# Antibody Fv variants against a Bacteroidales cyclic nucleotide-binding domain-containing protein

The target is a cyclic nucleotide-binding domain-containing protein from Bacteroidales.

Target sequence: MKNFNHYAEREEFSAFKEFFLKYGQYKEIKKKEYFAQQGFQTGNGAYIQEGLFRYVCTDDRGCEHIVGYSFAGEYVGDYPACLRREKAMVSIQAATNSIIYYAPAEEMRKFFTANEANQQLERILAEELFVQTYKRLLDVYCKTPTELYWDLVSRYPDFQNYITLREVASFLRVTPETISHIRKKIE

Starting Fv, with each chain numbered sequentially: VH: EVQLVESGGGLVQPGRSLRLSCAASGFTFSDYYMNWVRQAPGKGLEWVSGIIGDGSTTSYADSVQGRFTISRDNGKNSLYLQMNSLRAEDTALYFCAKLPYNDVVYNALDVWGQGTMVTVSS VL: QSELTQPRSVSGSPGQSVTISCTGSSSNSKDVNDVFWYQQHPGKAPKLLISGVRFRASGVPDRFSGSKSGNTASLTISGLQAEDEADYYCQSSGPKPGTLVFGTGTDVTVL

Folding the sequences together gives this model.
């Protein structure tokens, strides 16, 4: 099955997974607990062995927007914030009881600088994250809610086992009623 | 230079109240989860209470729940512990300490104050 | 009431290794899933040594190392030196969100 996030499909990331499984710290995170909180310092990344996390951005009016997810077999963290040693740009919350292997950002930096292959891995990570983000930015302007929903269902057919209708609506920037209507038409 | 300086300790009688303060400097105080930890003379460390950076969430050890209140004033870079209904077993050196992050993942107390002594005795 | 149990004292000669255990109070391994270690010299505040079971804090010599097996976390001091004589505490998350729990403490003596 494809990863939810495109970047995680690259074969080069097997070394990154190995880093977390060997040197990362096992931790169980309960549903609704935070891996990072928007506006506060953050300094960890993790590999997700079980469960999933949602990325939430609260705007100046206090409205919450789901901007991403990370599933088992993928990685979780506020990469720009950790890279720049800045406050988290998003809150990252466990959507289910989850199992992770986490590492401090400084340990990840040591990993990425340890040799040429790991340095290349960091470059590939940044490039893949950019491509994914750029495509999503274009989709916001260029696709209809129905097309966005089709893309999600096509890429991750079982998402309804993990993500609620309200969350899907938030992620696609539509109302829950709009998603319900689209699903009835498609089914 | 990151510093935490506690004050407000002293000798008090059982059943009375005392308020501890912790002055923070050298970092953006409101960004960090803050904690009180105590150590009875000749004994080990006991976590007492914690408070999230914006003050919206607090937590307490069972031994002090209902008697102690943690608070912060981010405008004054100060952490407080209001201790009511004091008991002899509350006699301890009280430290304030900070977490490096505001999350459930990295619960290290990376910076500590020197402590302020509270003695509860008749 | 979670409790992390440590030996009351351990001792070693200069240059030797000592290991301090930190064992959770329940039979499952969750009490020590994620453990932090502190050093406290007499009359001083505690100092963070190890985070995340094994990650040394900045400025901590590599002779300090941490590990975990089952419901027990361990701190090992190799190449024991006189300045390592101190009390050592483990710490984990408490049973409720946002709470912390410390171990009982270990007095390390350098002979």
């Amino acid at each position: 099955m494809k990863n939810f996030n495109h970047y995680a499909e690259r074969e080069e990331f097997s070394a990154f997974k190995e880093f977390f499984l060997k040197y990362g710290q096992y931790k169980e995170i309960k549903k609704k607990e935070y891996f990072a909180q928007q506006g506060f310092q953050t300094g960890n990344g993790a590999y997700i062995q079980e469960g999933l996390f949602r990325y939430v951005c609260t705007d100046d009016r206090g409205c919450e927007h789901i901007v991403g997810y990370s599933f088992a077999g993928e990685y979780v963290g506020d990469y720009p914030a950790c890279l720049r040693r800045e406050k988290a740009m998003v809150s990252i919350q466990a959507a289910t009881n989850s199992i992770i292997y986490y590492a401090p950002a400084e340990e990840m930096r040591k990993f990425f600088t340890a040799n040429e292959a790991n340095q290349q891995l960091e470059r590939i990570l940044a490039e893949e994250l950019f491509v994914q983000t750029y495509k999503r930015l274009l989709d916001v302007y260029c696709k209809t809610p129905t097309e966005l929903y089709w893309d999600l269902v096509s890429r991750y057919p079982d998402f309804q086992n993990y993500i609620t209708l309200r969350e899907v609506a938030s992620f696609l920037r539509v109302t829950p009623e709009t998603i319900s209507h689209i699903r009835k038409k498609i089914e | 230079e990151v510093q935490l300086v506690e004050s407000g300790g002293g000798l008090v009688q059982p059943g009375r109240s005392l308020r501890l303060s912790c002055a923070a400097s050298g970092f953006t105080f409101s960004d960090y989860y803050m904690n009180w930890v105590r150590q009875a003379p000749g004994k080990g460390l006991e976590w007492v209470s914690g408070i999230i950076g914006d003050g919206s969430t607090t937590s307490y050890a069972d031994s002090v729940q209902g008697r102690f209140t943690i608070s912060r004033d981010n405008g004054k870079n100060s952490l407080y512990l209001q201790m009511n209904s004091l008991r002899a077993e509350d006699t301890a050196l009280y430290f304030c300490a900070k977490l490096p992050y505001n999350d459930v993942v990295y619960n290290a107390l990376d910076v500590w104050g020197q402590g302020t002594m509270v003695t509860v005795s008749s | 009431q979670s409790e992390l149990t440590q030996p009351r004292s351990v001792s070693g000669s200069p240059g030797q290794s000592v290991t301090i255990s930190c064992t959770g109070s329940s039979s499952n391994s969750k009490d020590v899933n994620d453990v932090f270690w502190y050093q406290q010299h007499p009359g001083k505040a505690p100092k963070l040594l190890i985070s995340g079971v094994r990650f040394r804090a900045s400025g901590v010599p590599d002779r300090f190392s941490g590990s975990k097996s089952g419901n027990t976390a361990s701190l090992t001091i190799s190449g024991l030196q006189a300045e390592d004589e101190a009390d050592y505490y483990c710490q984990s998350s408490g049973p409720k969100p946002g709470t912390l729990v410390f171990g009982t403490g270990t007095d390390v003596t350098v002979l």

Nothing here is measured: all structures and effects on binding are a model's predictions.

## Heavy D103E

The first mutant carries heavy D103E in CDR-H3, is predicted to stabilize the complex, and becomes the incumbent. The model cannot place the starting Fv reliably, so there are no earlier contacts to compare. Heavy E103 rests against target F35, T42 and N44, and hydrogen bonds to T42, N44 and the backbone of G43 and N44. In this background, the extra methylene may bring the carboxylate within reach of that loop's donors.

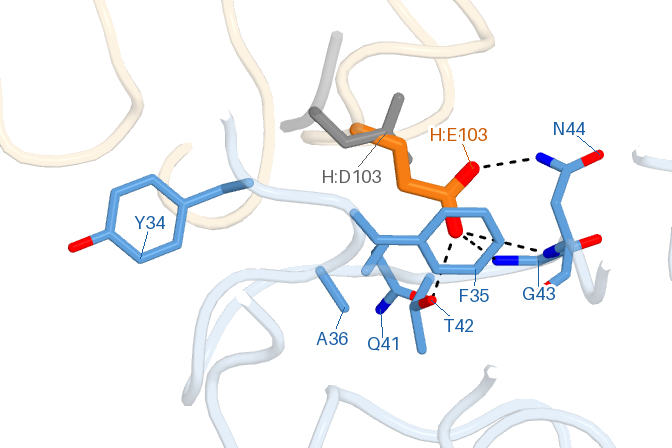
Heavy D103E, with the old side chain in gray, the new one in orange, and target residues including F35, T42, G43 and N44 in blue. These views use one predicted model apiece and draw its polar contacts as dashes; the discussion ignores those that don't recur across predictions.

## Light F55T

With light F55T in CDR-L2, computed binding goes down sharply. Light F55 lies against target G24, Q25, A103, P104 and E107, whereas the mutant has no dependable pose. A small, polar threonine probably cannot cover the surface that the ring does. Light F55 stays.

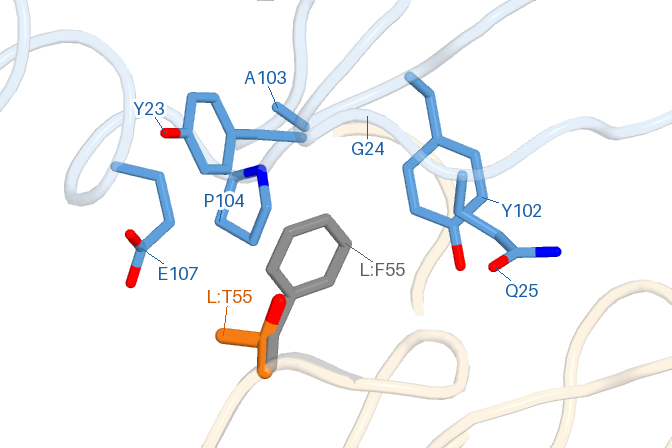
Light F55T, laid onto the earlier design's pose, beside target G24, Q25, A103, P104 and E107.

## Heavy E103G

Heavy E103G in CDR-H3 is strongly disfavored by the calculation. Glycine removes the side chain that bonds to the target loop from T42 to N44, and the Fv's placement becomes uncertain. The lost bonds are a likely cause, perhaps along with a more flexible CDR-H3. The incumbent stands.

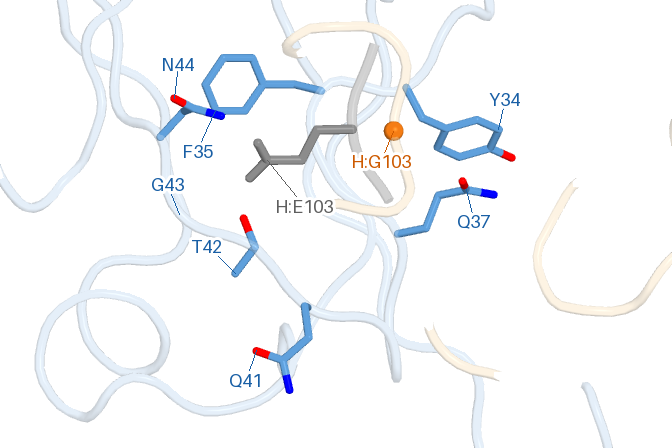
Heavy E103G with target F35, T42, G43 and N44.

## Light S29T and light D34F

Combining light S29T and D34F in CDR-L1 gives a mutant that is far less likely to bind, by the model. In the incumbent, light S29 only grazes target E28, while light D34 forms a salt bridge with target K27 and a hydrogen bond with target Y102. The mutant cannot be positioned with confidence. Phenylalanine can form neither bond, making D34F the likelier cause, but the edits are not separated. Neither is kept.

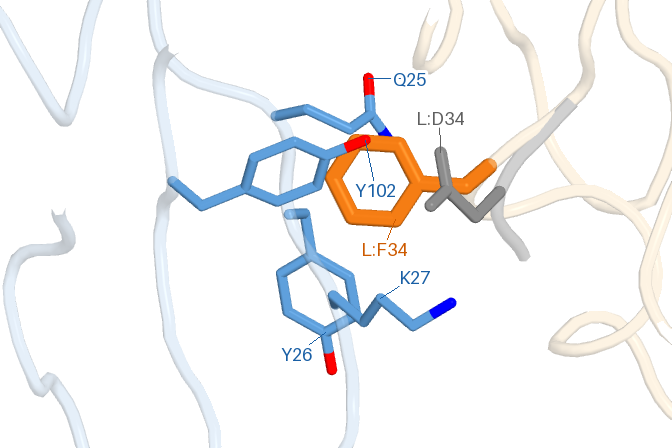
Light D34F, superimposed on the earlier design's pose, near target K27 and Y102.

## Heavy N102Y

Heavy N102Y in CDR-H3 leaves computed binding about the same. Heavy N102 hydrogen bonds to target Q37, touches F40 and pairs its backbone with that of Q41. Tyrosine retains only the contact with target F40, where aromatic packing may offset the missing bonds. The incumbent keeps its asparagine.

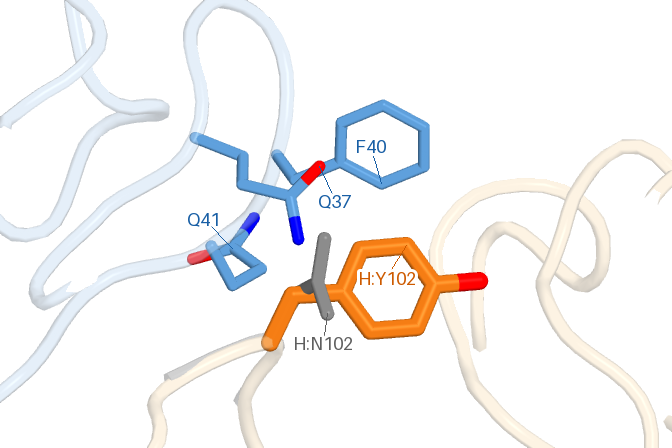
Heavy N102Y beside target Q37, F40 and Q41.

## Heavy E103L

Heavy E103L is predicted to destabilize the complex, and the incumbent is unchanged. Leucine is close to glutamate in size, but its side chain cannot hydrogen bond to target T42, G43 or N44, and no reliable pose emerges. This suggests that bulk alone does not satisfy this CDR-H3 position.

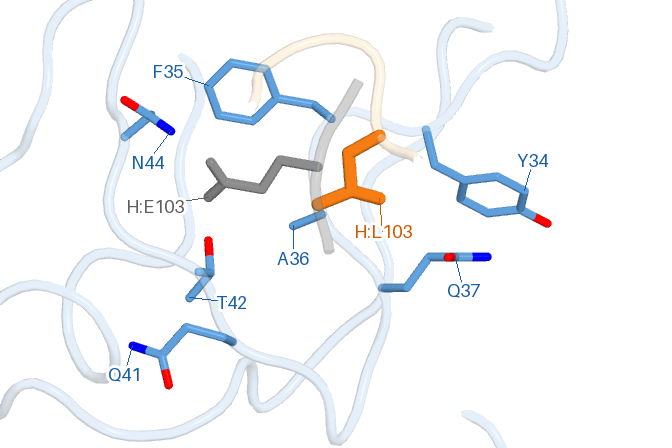
Heavy E103L with target F35, T42 and N44.

## Light F55W

The calculation strongly favors light F55W in CDR-L2, and this mutant becomes the incumbent. Like phenylalanine, tryptophan lies against target G24, Q25 and P104. It also reaches target Y102, although A103 and E107 drop out of contact in this pose. The broader ring plausibly covers these strands better, which fits the poor result with threonine.

Elsewhere, hydrogen bonds appear between heavy Y33 and target Q37, heavy N107 and target K27, and the light S27 backbone and target E28. Backbone bonds from heavy N102 to target Q41 and heavy V105 to target Y102 disappear. Some of the benefit may therefore come from a shift in how the Fv sits.

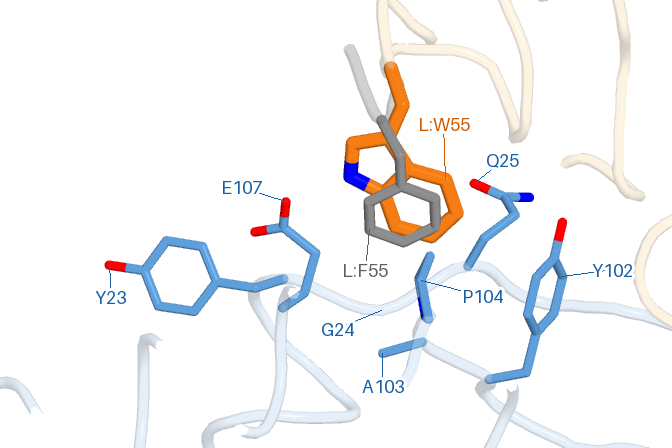
Light F55W among target G24, Q25, Y102 and P104.

## Light V53H

Computed binding falls steeply with light V53H in CDR-L2, and the edit is dropped. Valine touches target Q25, and histidine keeps that contact while adding a hydrogen bond, so the local contacts do not explain the result. Further away, heavy D31 gains contact with target Q41 and K87, but the hydrogen bonds from heavy Y33, heavy N107 and light S27 are lost. The larger side chain may shift the Fv unfavorably.

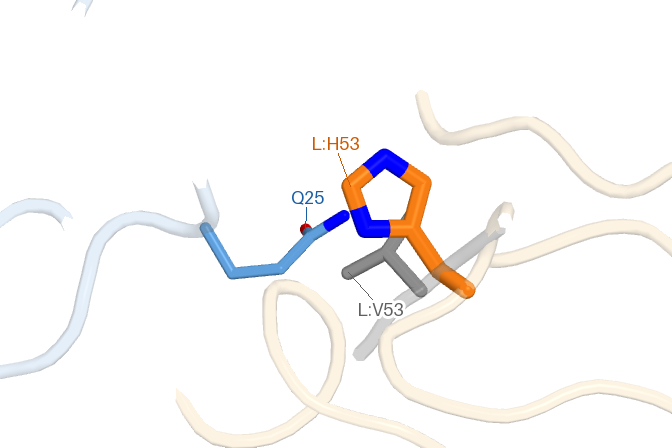
Light V53H next to target Q25.

## Heavy I52N

Heavy I52N in CDR-H2 makes the Fv less likely to bind, by the model. Isoleucine just brushes target Q37, and asparagine finds no consistent partner. Heavy D31 gains contact with target K87, and heavy N102 and E103 bond to the target backbone at Q41 and N44, respectively. These gains apparently do not make up for the lost hydrogen bonds from heavy Y33, heavy N107 and light S27. The incumbent remains.

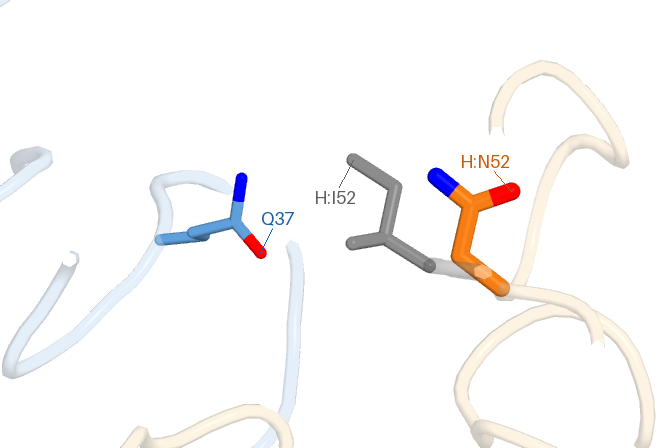
Heavy I52N near target Q37.

## Heavy I52N and light V53H

Together, heavy I52N and light V53H are predicted to destabilize the complex greatly, and the pair is not retained. Heavy N52 now hydrogen bonds to target Q37, and light H53 to target Q25. Heavy D31 meets target Q41 and K87, and heavy N102 regains its backbone bond, but the heavy Y33, heavy N107 and light S27 bonds are again absent. Each edit is disfavored alone, and the new local bonds do not rescue the combination.

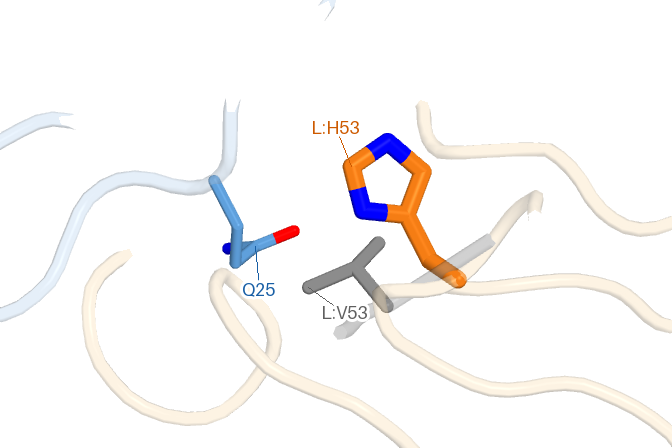
Light V53H in the double mutant, with target Q25.

## Heavy I52N and heavy E103D

When heavy I52N is paired with heavy E103D, computed binding goes up, and both edits enter the incumbent. Heavy N52 hydrogen bonds to target Q37, while heavy D103 keeps glutamate's bond to target N44 but not to T42. Heavy D31 settles against target Q41 and K87 and pairs its backbone with that of Q41. The heavy Y33, heavy N107 and light S27 bonds vanish here too, so their loss cannot fully explain the earlier declines.

Since I52N alone is disfavored against the same incumbent, aspartate outperforms glutamate when heavy N52 and light W55 are present, reversing the preference in the first mutant. The shorter acid may let the heavy chain sit differently along the target loop. Whether E103D would help without I52N is untested.

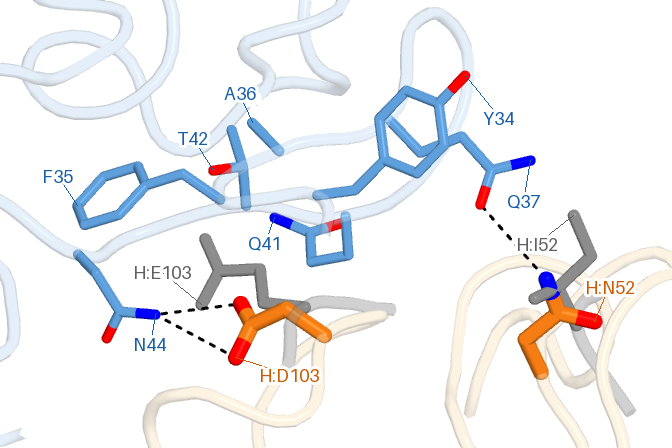
Heavy E103D and heavy I52N with target Q37, Q41, T42 and N44.

## Light R54L and light S93Y

The mutant with light R54L in CDR-L2 and light S93Y in CDR-L3 is strongly disfavored by the calculation. Leucine touches target Y23 as arginine does, while tyrosine replaces serine's hydrogen bond to target K27 with packing. Target K27 also loses its salt bridge to light D34 and its bond to the heavy V105 backbone, and light W55 loses a bond to the target Y23 backbone. Heavy D103 gains bonds to target T42 and G43. The tyrosine may crowd the lysine away from its polar partners, although neither edit is isolated. The incumbent takes neither.

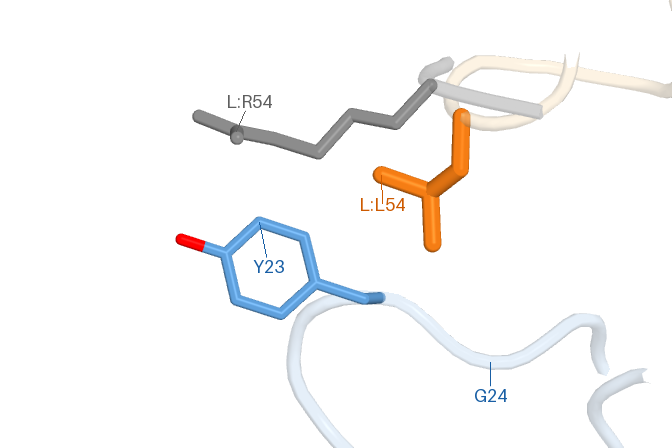
Light R54L beside target Y23 and G24.

## Heavy D103L

By the model, heavy D103L in CDR-H3 makes binding much less likely. Leucine gives up the hydrogen bond to target N44 and lies against target Y34, A36 and Q37 instead, while heavy D31 loses its hold on target Q41 and K87. As with E103L, nonpolar contact seems a poor substitute for an acid's hydrogen bonding. Heavy D103 is retained.

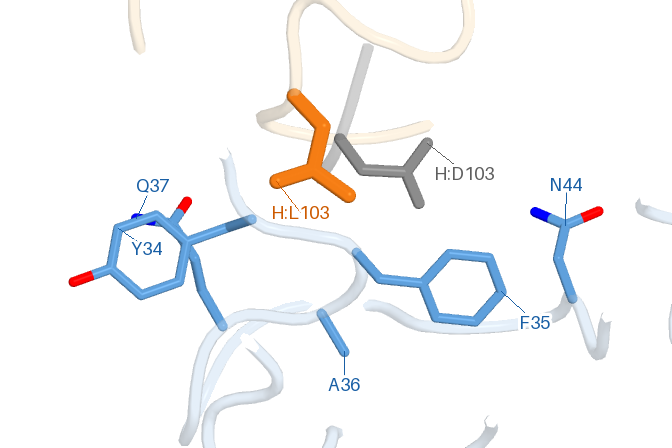
Heavy D103L with target Y34, A36, Q37 and N44.

## Heavy N52D and light D34P

Heavy N52D in CDR-H2 with light D34P in CDR-L1 sends computed binding far down, and the incumbent holds. Before the edits, heavy N52 bonds to target Q37, and light D34 touches target Q25 and forms a salt bridge with K27. Afterward, the model finds no trustworthy arrangement. Proline removes the charge and may distort its loop, while the new aspartate lacks asparagine's side-chain donor. Either edit could be responsible.

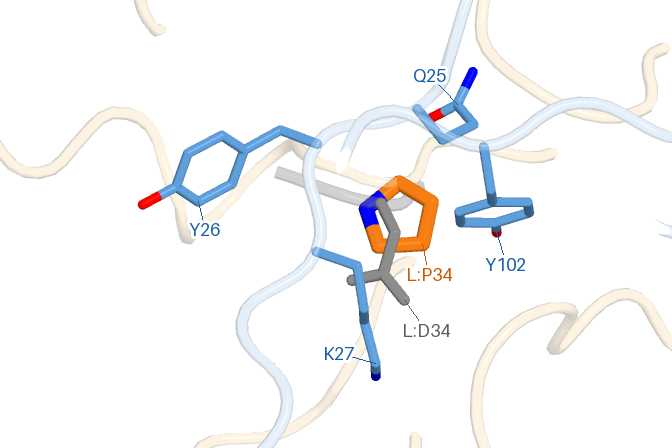
Light D34P near target Q25, Y26, K27 and Y102.

## The resulting design

The best design overall differs from the start by heavy I52N and light F55W, with heavy position 103 back at aspartate. It has a confidently modelled interface and is predicted to be far more likely to bind than the start.

Final sequence: VH: EVQLVESGGGLVQPGRSLRLSCAASGFTFSDYYMNWVRQAPGKGLEWVSGINGDGSTTSYADSVQGRFTISRDNGKNSLYLQMNSLRAEDTALYFCAKLPYNDVVYNALDVWGQGTMVTVSS VL: QSELTQPRSVSGSPGQSVTISCTGSSSNSKDVNDVFWYQQHPGKAPKLLISGVRWRASGVPDRFSGSKSGNTASLTISGLQAEDEADYYCQSSGPKPGTLVFGTGTDVTVL

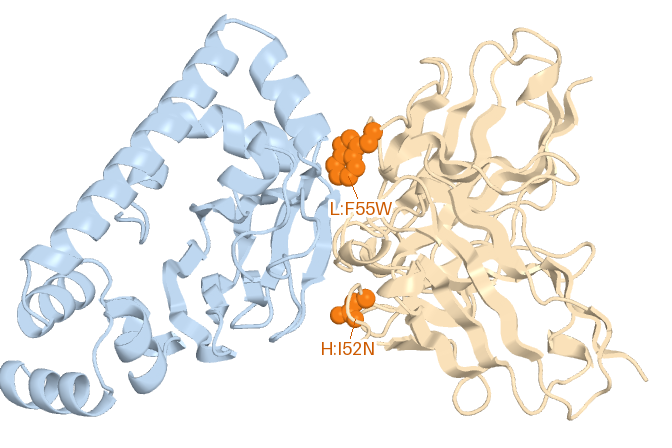
The whole final complex, with the target in pale blue, the binder in pale orange and side chains that differ from the start as orange spheres.

## What the predictions favor against this target

The predictions most clearly favor a large aromatic residue at light 55, where tryptophan finally covers target G24, Q25, Y102, A103, P104 and E107 and bonds to the Y23 backbone. Target K27 appears to want polar partners, supplied by light D34, light S93 and the backbone of heavy V104 and V105, though the evidence comes from paired edits.

Along the target stretch from Q37 to N44, the model favors hydrogen bonding. Heavy 103 does best as an acid directed at target N44, with its preferred length depending on the other edits. Heavy N52 bonds to target Q37 but is favored only alongside heavy D103. Heavy D31 and N102 engage the target Q41 backbone, and heavy 102 also tolerates tyrosine.

The calculations argue against threonine at light 55, histidine at light 53, and glycine or leucine at heavy 103. Less certainly, they argue against removing the charge at light 34 or adding bulk at light 93.